Client: My target is ribose-5-phosphate isomerase A from the Terrabacteria group. Where does my nanobody sit on it?

Consultant: In the model, on a patch of strands, loops and a little helix. All structures and outcomes here are computed, not measured.

Client: The target sequence: MELKRVAGEKAAEYIKDGMILGLGTGSTSYHMIKKVGELVQNGMNLKAIATSRSTENLAKELHIPLVEIDEVDRIDLCIDGVDEIDKNFNAIKGGGGALFREKIVANLANEVIWIMDDSKLVDSIGAFPLPIEVLPYGYTQVIKKLETYSLNPKLRRKGDNIYITNNGNYIVDLHIGKPIDIIDVSEKVNGIIGALETGLFINMCKYIIVGTNNGAEVIENKIN

The starting nanobody: QVQLVETGGGLVQAGGSLRLSCVASGGTSRIQRVGWFRQAPGKERDFVAGIVLSWGLTYYQDSVKGRFTISRDNAKNTVYLQMNSLKPEDTAVYYCKALAALSDSSPSEYEVWGRGTLVTVSS

Here is the predicted structure of the unmutated complex.
Amino acid sequence: MELKRVAGEKAAEYIKDGMILGLGTGSTSYHMIKKVGELVQNGMNLKAIATSRSTENLAKELHIPLVEIDEVDRIDLCIDGVDEIDKNFNAIKGGGGALFREKIVANLANEVIWIMDDSKLVDSIGAFPLPIEVLPYGYTQVIKKLETYSLNPKLRRKGDNIYITNNGNYIVDLHIGKPIDIIDVSEKVNGIIGALETGLFINMCKYIIVGTNNGAEVIENKIN
Amino acid sequence: QVQLVETGGGLVQAGGSLRLSCVASGGTSRIQRVGWFRQAPGKERDFVAGIVLSWGLTYYQDSVKGRFTISRDNAKNTVYLQMNSLKPEDTAVYYCKALAALSDSSPSEYEVWGRGTLVTVSS
Repeated sequence: MELKRVAGEKAAEYIKDGMILGLGTGSTSYHMIKKVGELVQNGMNLKAIATSRSTENLAKELHIPLVEIDEVDRIDLCIDGVDEIDKNFNAIKGGGGALFREKIVANLANEVIWIMDDSKLVDSIGAFPLPIEVLPYGYTQVIKKLETYSLNPKLRRKGDNIYITNNGNYIVDLHIGKPIDIIDVSEKVNGIIGALETGLFINMCKYIIVGTNNGAEVIENKIN
Repeated sequence: QVQLVETGGGLVQAGGSLRLSCVASGGTSRIQRVGWFRQAPGKERDFVAGIVLSWGLTYYQDSVKGRFTISRDNAKNTVYLQMNSLKPEDTAVYYCKALAALSDSSPSEYEVWGRGTLVTVSS
């Protein structure tokens, strides 16, 4: 059974007629977005906000009605994937390079659902590199500062070229490789001029949906 | 490298119970997920039950839900499958599979299988 497809399709069951949706980015979100396309083709009234150019292009292909984030007063539901998540519902996102738009959309949403296969459930986040979106101007100085904190920064590349986000920025991946001290890392990174946003998504979800070998498991976030 | 050994298989009458054990050795702190699978003669290996050790999340194939229970004993590095109300269709070789991190600092995983243990349920 395709675990990502099971999770994505289960999440689509939470979509209601008349909603404004935040559509996530990545391989698990792909399956959810395909299902949204089916709902629209079958007559459901909804509007969507994409978290990336790749999600925007997929939504257009599927005839999902898109609106711009600056055109709405609310987002009812955001559905997106994660790279790691711990038992406190703190997640790493941004392996696909869309963390900034993903965070803006998730932060504006009334409810957030994270979708994943069961490999993303960890005891502590930090084995997956923590992405930081960085302004290109002065990026080498940001990397040097991160090095002084022993956060093992590495500039993200696409082949021989620097990876460029949909916002025109760079990504520096922090190869921490051990449990992240969320407060300490957040304070250090937030203090760096030119570090724009991190892939730390702290206790933002209402539910997670986990694809398993026996279908989708829905887990409610009851923390705070 | 993680190694797995299953024990507890045998012959049992329908309606009976067995408990399978999956004992892990070698790098056991890196084991993240454990599953039980079974292969009946002439069939493909099928999922039975699984546990995500970090979260304690358990899940079961529908045909065994309510009859089988997966559990763990971290002190013994052992995952159990308690099989109750056994039926002839439960007859199979049962395998445990572990998914383990390549290192303490890696998100990448590898899988390892045990050799299997035969369960025969007579009618």

Consultant: I number each chain sequentially, without an antibody scheme. The nanobody's CDR2 lays Trp55 against the target's Ile85, Phe89, Leu121, Ile208 and Ile219, while Arg33 in CDR1 forms a salt bridge with target Asp118.

Client: How do the nanobody substitutions Val34→Met + Ser54→Gly change binding?

Consultant: They are predicted to erode it severely. Val34 has no stable target contact, whereas Ser54 hydrogen-bonds to the backbone of target Leu121. Glycine lacks that hydroxyl, but the variant cannot be placed reliably, so the cause is uncertain.

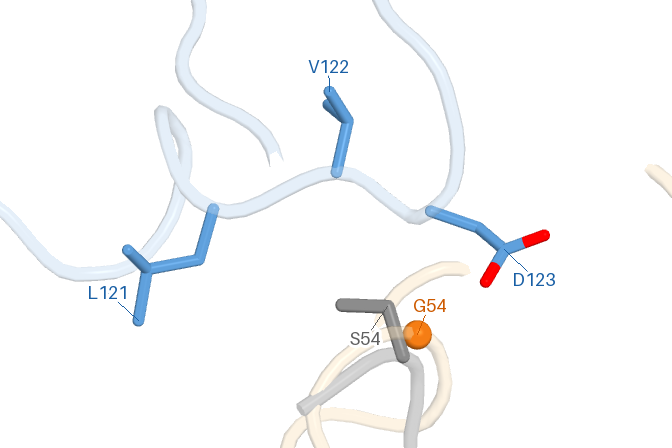
Ser54→Gly beside target Leu121, Val122 and Asp123, with the old side chain gray, the new orange and target residues blue. Throughout, dashed lines are the polar contacts of just the one model drawn; the description keeps to bonds found in a majority of the models.

Client: Would ordering Arg33→Lys + Tyr59→His give me a better binder?

Consultant: No, a worse one, by prediction. Lysine keeps the salt bridge to target Asp118 but loses Ser119. Histidine still meets target Thr212, without tyrosine's hydrogen bond to Asp118. Either substitution could be responsible.

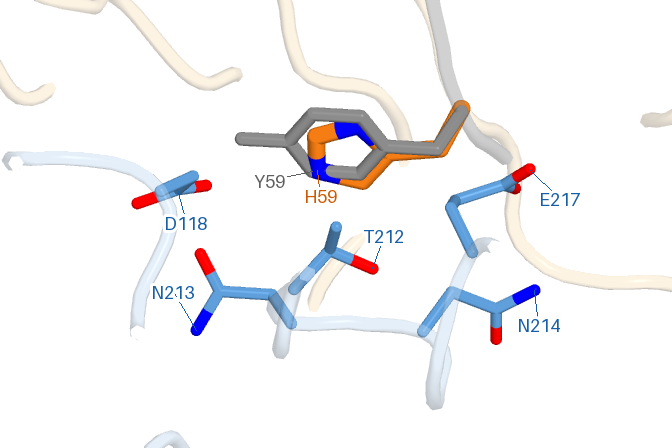
Tyr59→His near target Asp118 and Thr212.

Client: How does Ser54→Arg + Pro107→Leu change affinity?

Consultant: It probably lowers it sharply, the model says. No dependable pose emerges. Arginine may be too bulky for serine's place, and leucine replaces a rigid CDR3 proline that rests on target Phe128.

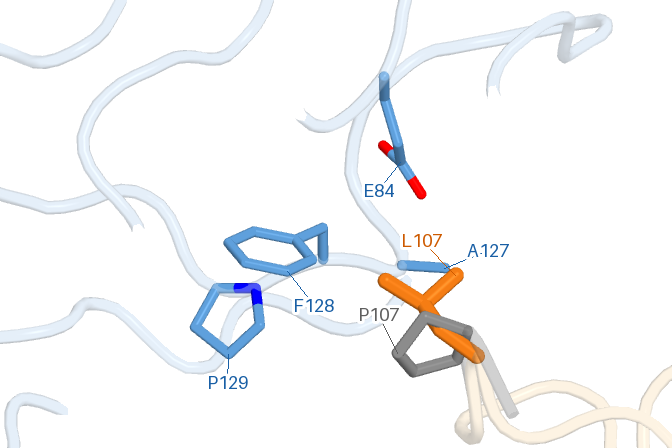
Pro107→Leu near target Phe128 and Pro129, with the variant overlaid on the earlier pose.

Client: Would Tyr59→Phe + Asp104→Gly be a gain or a loss?

Consultant: Neither, as computed, so the start remains the running best. Phenylalanine keeps target Thr212 and gives up the Asp118 hydrogen bond, suggesting that bond is dispensable. Asp104 only grazes target Gly177, and glycine makes no lasting contact.

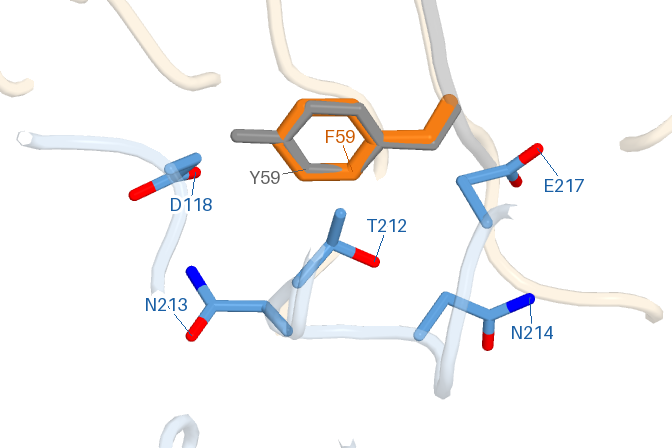
Tyr59→Phe near target Asp118 and Thr212.

Client: Briefly, what does Arg33→Val + Ser54→Val + Leu57→Ile + Asp104→Gly do?

Consultant: It greatly erodes predicted binding. Val33 cannot form the salt bridge to target Asp118, nor Val54 the hydrogen bond to Leu121. Ile57 keeps target Ile219, and Gly104 gains a backbone bond with Lys178. The polar losses plausibly outweigh that gain.

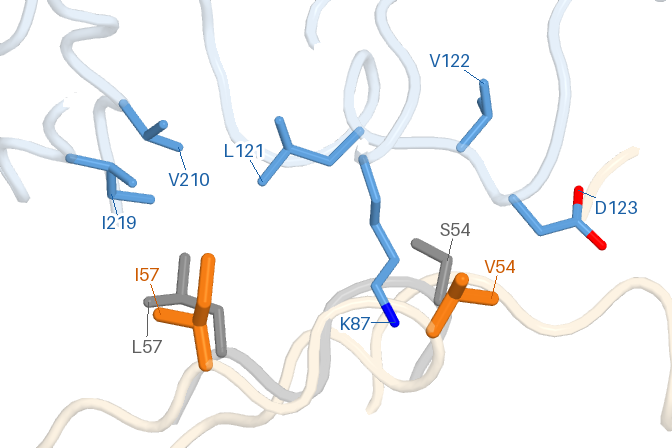
Ser54→Val and Leu57→Ile near target Leu121, Asp123 and Ile219.

Client: Would Arg33→Lys + Ser54→Gln give me a better binder?

Consultant: No, it is predicted to be worse. Lysine again holds target Asp118 without Ser119. Gln54 bonds through its backbone to target Lys87 but loses Leu121 and Val122, perhaps because it is too long to fit as serine does.

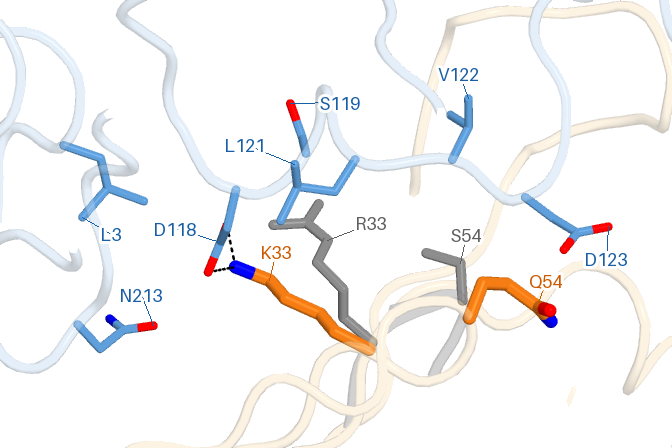
Ser54→Gln and Arg33→Lys near target Asp118, Ser119, Leu121 and Asp123.

Client: How does Ser54→Asp + Tyr59→Leu affect affinity?

Consultant: The prediction is a drop. Asp54 trades the bond to target Leu121 for a backbone bond to Lys87, and puts a negative charge beside Asp123, which likely repels it. Leu59 lies against target Thr212 and Glu217 without bonding to Asp118.

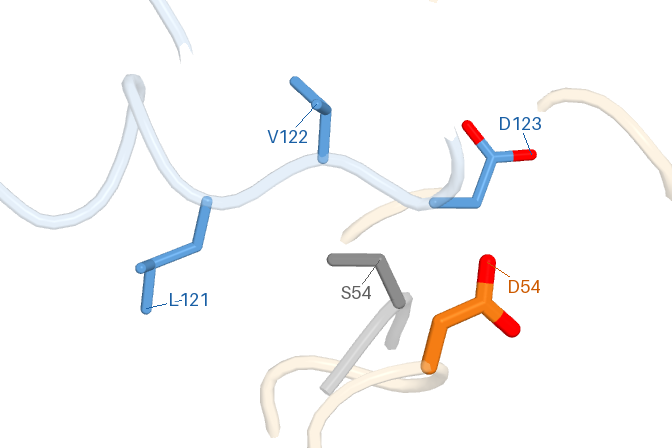
Ser54→Asp beside target Leu121, Val122 and Asp123.

Client: Is Arg33→Asn + Ser105→Val a gain or a loss?

Consultant: A predicted gain, making this the running best. Asn33 loses the salt bridge and only brushes target Asp118 and Ser119, while Val105 sits against Gly177 as serine does. The contacts don't explain the gain, but the bridge appears not to be essential.

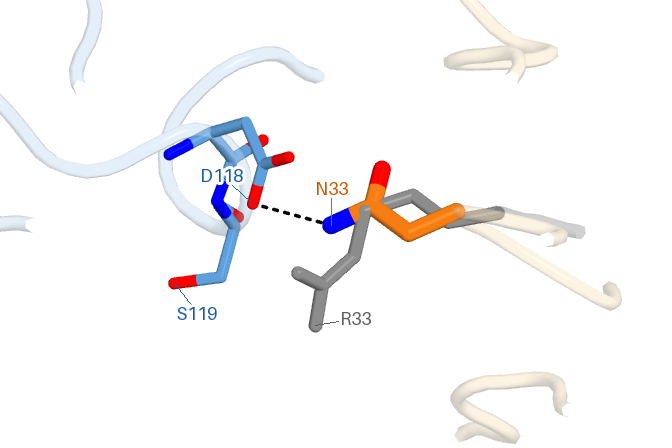
Arg33→Asn beside target Asp118 and Ser119.

Client: Explain how adding Gln32→Glu + Thr58→Ile changes binding.

Consultant: It boosts modelled binding, and both carry forward. Gln32 has no steady partner, but glutamate forms a salt bridge with target Lys178. Position 58 makes no stable contact either way, and Trp55 gains a hydrogen bond to the backbone of target Ile85. The new charge pair is the likeliest reason, though it is not isolated.

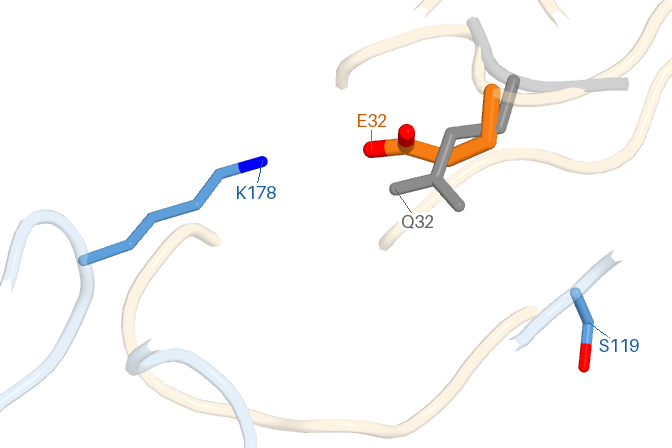
Gln32→Glu near target Ser119 and Lys178.

Client: Would ordering Tyr59→Trp + Ser103→Tyr improve on that?

Consultant: No, expect a much worse binder. Trp59 touches target Asp118 without hydrogen-bonding to it, and Tyr103 spreads over Ala127, Phe128 and Pro129, where serine only skims Ala127. Meanwhile, the nanobody's Ser54 loses its bond to target Leu121 and Val52 leaves Asp118. The larger rings may push CDR2 out of place.

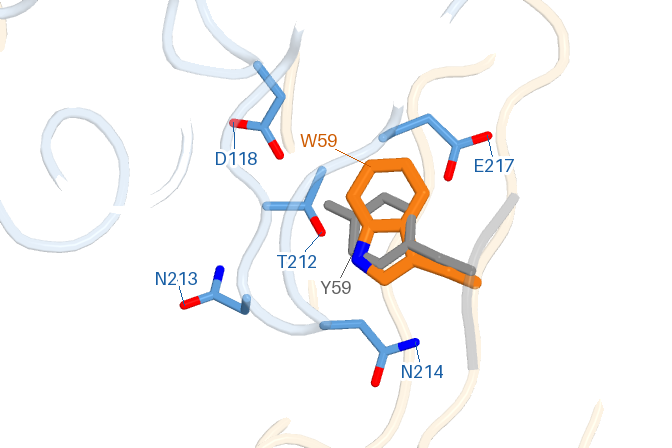
Tyr59→Trp near target Asp118, Thr212 and Asn214.

Client: How does Arg30→Asn + Asn33→Arg + Ser54→Gly + Val105→Thr change affinity?

Consultant: The model has it falling steeply. Asn30 gives up a salt bridge to target Asp123, Gly54 swaps the Leu121 bond for a backbone bond to Lys87, and Thr105 loosens from Gly177. Arg33 bonds to the backbone of target Asp118, apparently without making up the losses.

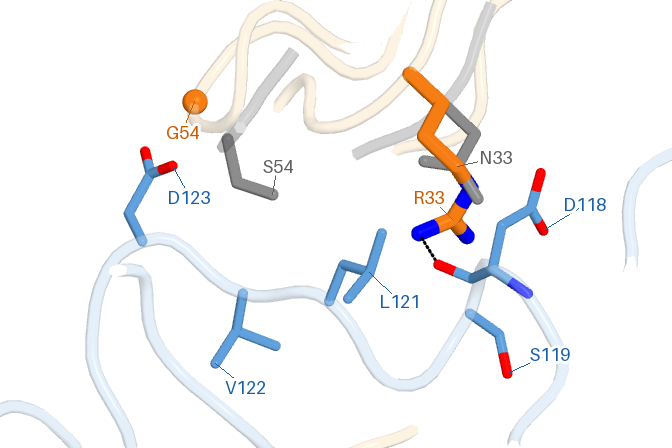
Ser54→Gly and Asn33→Arg near target Asp118, Ser119, Leu121 and Asp123.

Client: Would Asn33→Arg + Tyr59→Ile + Leu99→Asn + Val105→Ser be a gain or a loss?

Consultant: A computed gain, and the new running best. Arg33 restores the salt bridge to target Asp118. Ile59 drops tyrosine's hydrogen bond but fits against target Thr212, Asn214 and Glu217, and framework Asp62 bonds to Asn214. Position 99 stays clear of the target, and Ser105 only grazes Ala127 and Gly177. No single substitution can take the credit.

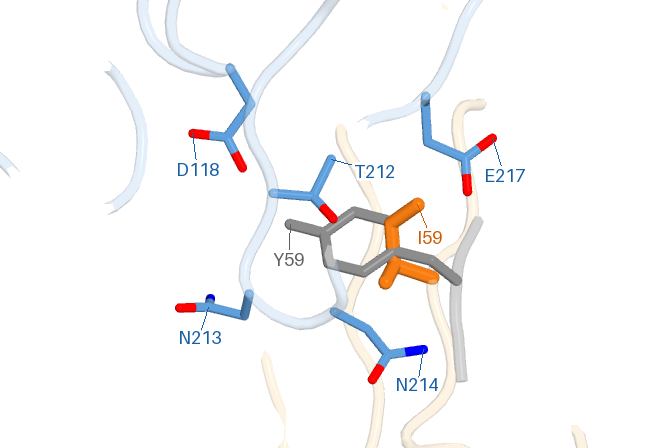
Tyr59→Ile near target Asp118, Thr212, Asn214 and Glu217.

Client: What does Glu32→Asp + Arg33→Leu do?

Consultant: It badly erodes predicted binding. Both positions lose their salt bridges: aspartate, one carbon shorter, seems unable to reach target Lys178, and leucine has no charge for Asp118. The nanobody's Ser54 also lets go of the target Leu121 backbone.

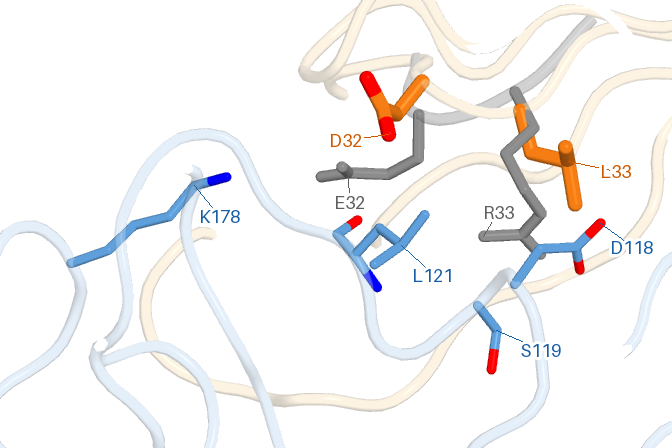
Arg33→Leu and Glu32→Asp near target Asp118, Leu121 and Lys178.

Client: Would Val52→Ala + Ser105→Leu beat what I have?

Consultant: No, it is modelled as a worse binder. Alanine loses valine's contacts with target Asp118 and Leu121, probably leaving a gap. Leu105 sits more firmly on target Gly177, which seemingly doesn't compensate.

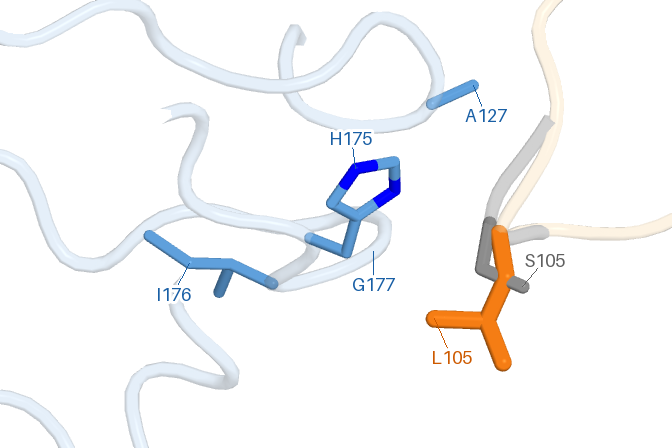
Ser105→Leu near target Ala127 and Gly177.

Client: How does Arg33→Ile + Trp55→Tyr change affinity?

Consultant: It probably lowers it a great deal, and the model finds no trustworthy pose. Isoleucine removes the charge facing target Asp118. Tyrosine may be unable to match tryptophan's broad hydrophobic packing and its bonds to the backbone of target Ile85 and Val122. The two effects can't be separated.

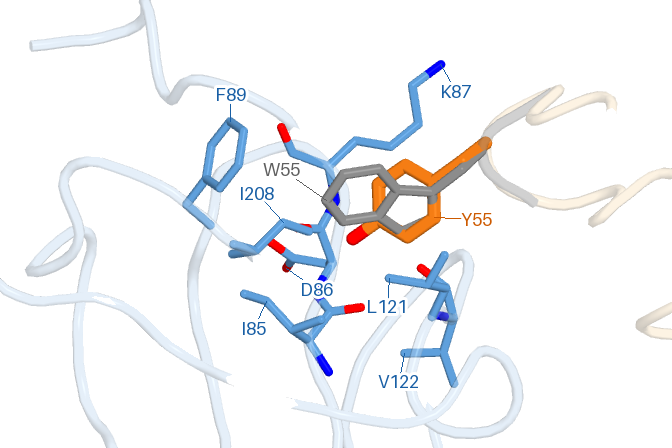
Trp55→Tyr near target Ile85, Phe89, Leu121 and Ile208, with the variant overlaid on the earlier pose.

Client: Is Ser54→Phe + Ile59→Tyr a gain or a loss?

Consultant: A predicted loss. Phe54 keeps target Asp123 but loses the Leu121 bond and the Val122 contact. Tyr59 regains the hydrogen bond to target Asp118 while giving up Asn214 and Glu217.

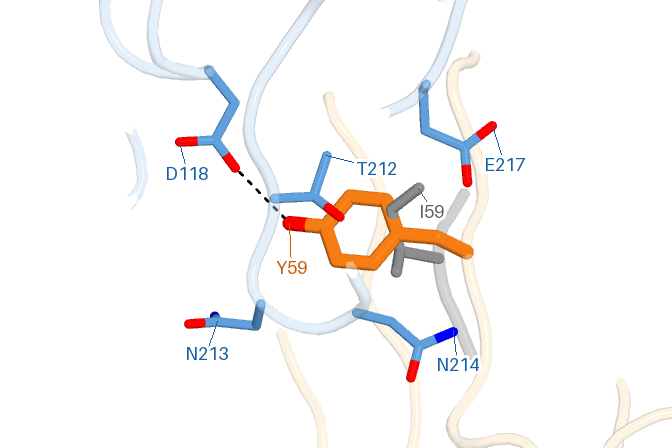
Ile59→Tyr near target Asp118, Thr212, Asn214 and Glu217.

Client: Which design comes out on top?

Consultant: The one from the twelfth step, carrying Gln32→Glu + Thr58→Ile + Tyr59→Ile + Leu99→Asn relative to the start. It is predicted to bind far better, with a confidently modelled interface.

Its sequence: QVQLVETGGGLVQAGGSLRLSCVASGGTSRIERVGWFRQAPGKERDFVAGIVLSWGLIIYQDSVKGRFTISRDNAKNTVYLQMNSLKPEDTAVYYCKANAALSDSSPSEYEVWGRGTLVTVSS

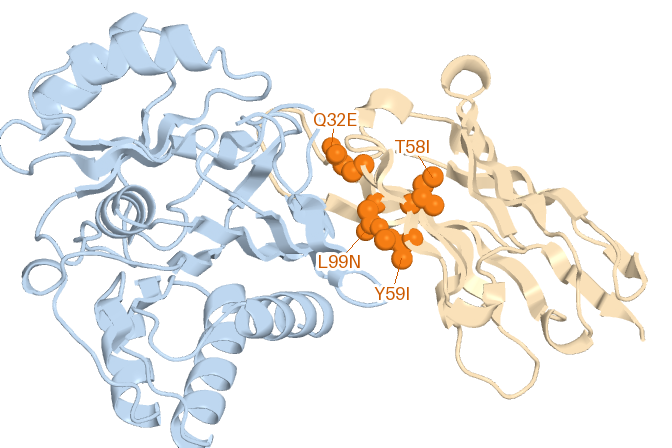
The whole final complex, with the target pale blue, the nanobody pale orange and side chains that differ from the start as orange spheres.

Client: So what does this target want from a binder?

Consultant: The predictions favor a CDR2 with large, aromatic Trp55 on the target's hydrophobic patch, Val52 against Leu121, and small, polar Ser54 bonded to the Leu121 backbone. Every design replacing Ser54 fares worse, though always alongside other substitutions.

In CDR1, they favor Glu32 reaching target Lys178 and Arg33 pairing with Asp118, although asparagine at 33 also appears in an improved design. Position 59 seems to need packing against target Thr212, as isoleucine provides, more than a hydrogen bond. Framework Tyr60 and Asp62 hold target Asn214, while CDR3's Asp104, Ser106 and Pro107 meet Lys178, Ala127 and Phe128.

They argue against hydrophobic residues at 33, shortening 32 or 52, bulk or negative charge at 54, a smaller ring at 55, and large rings at 59 and 103 together.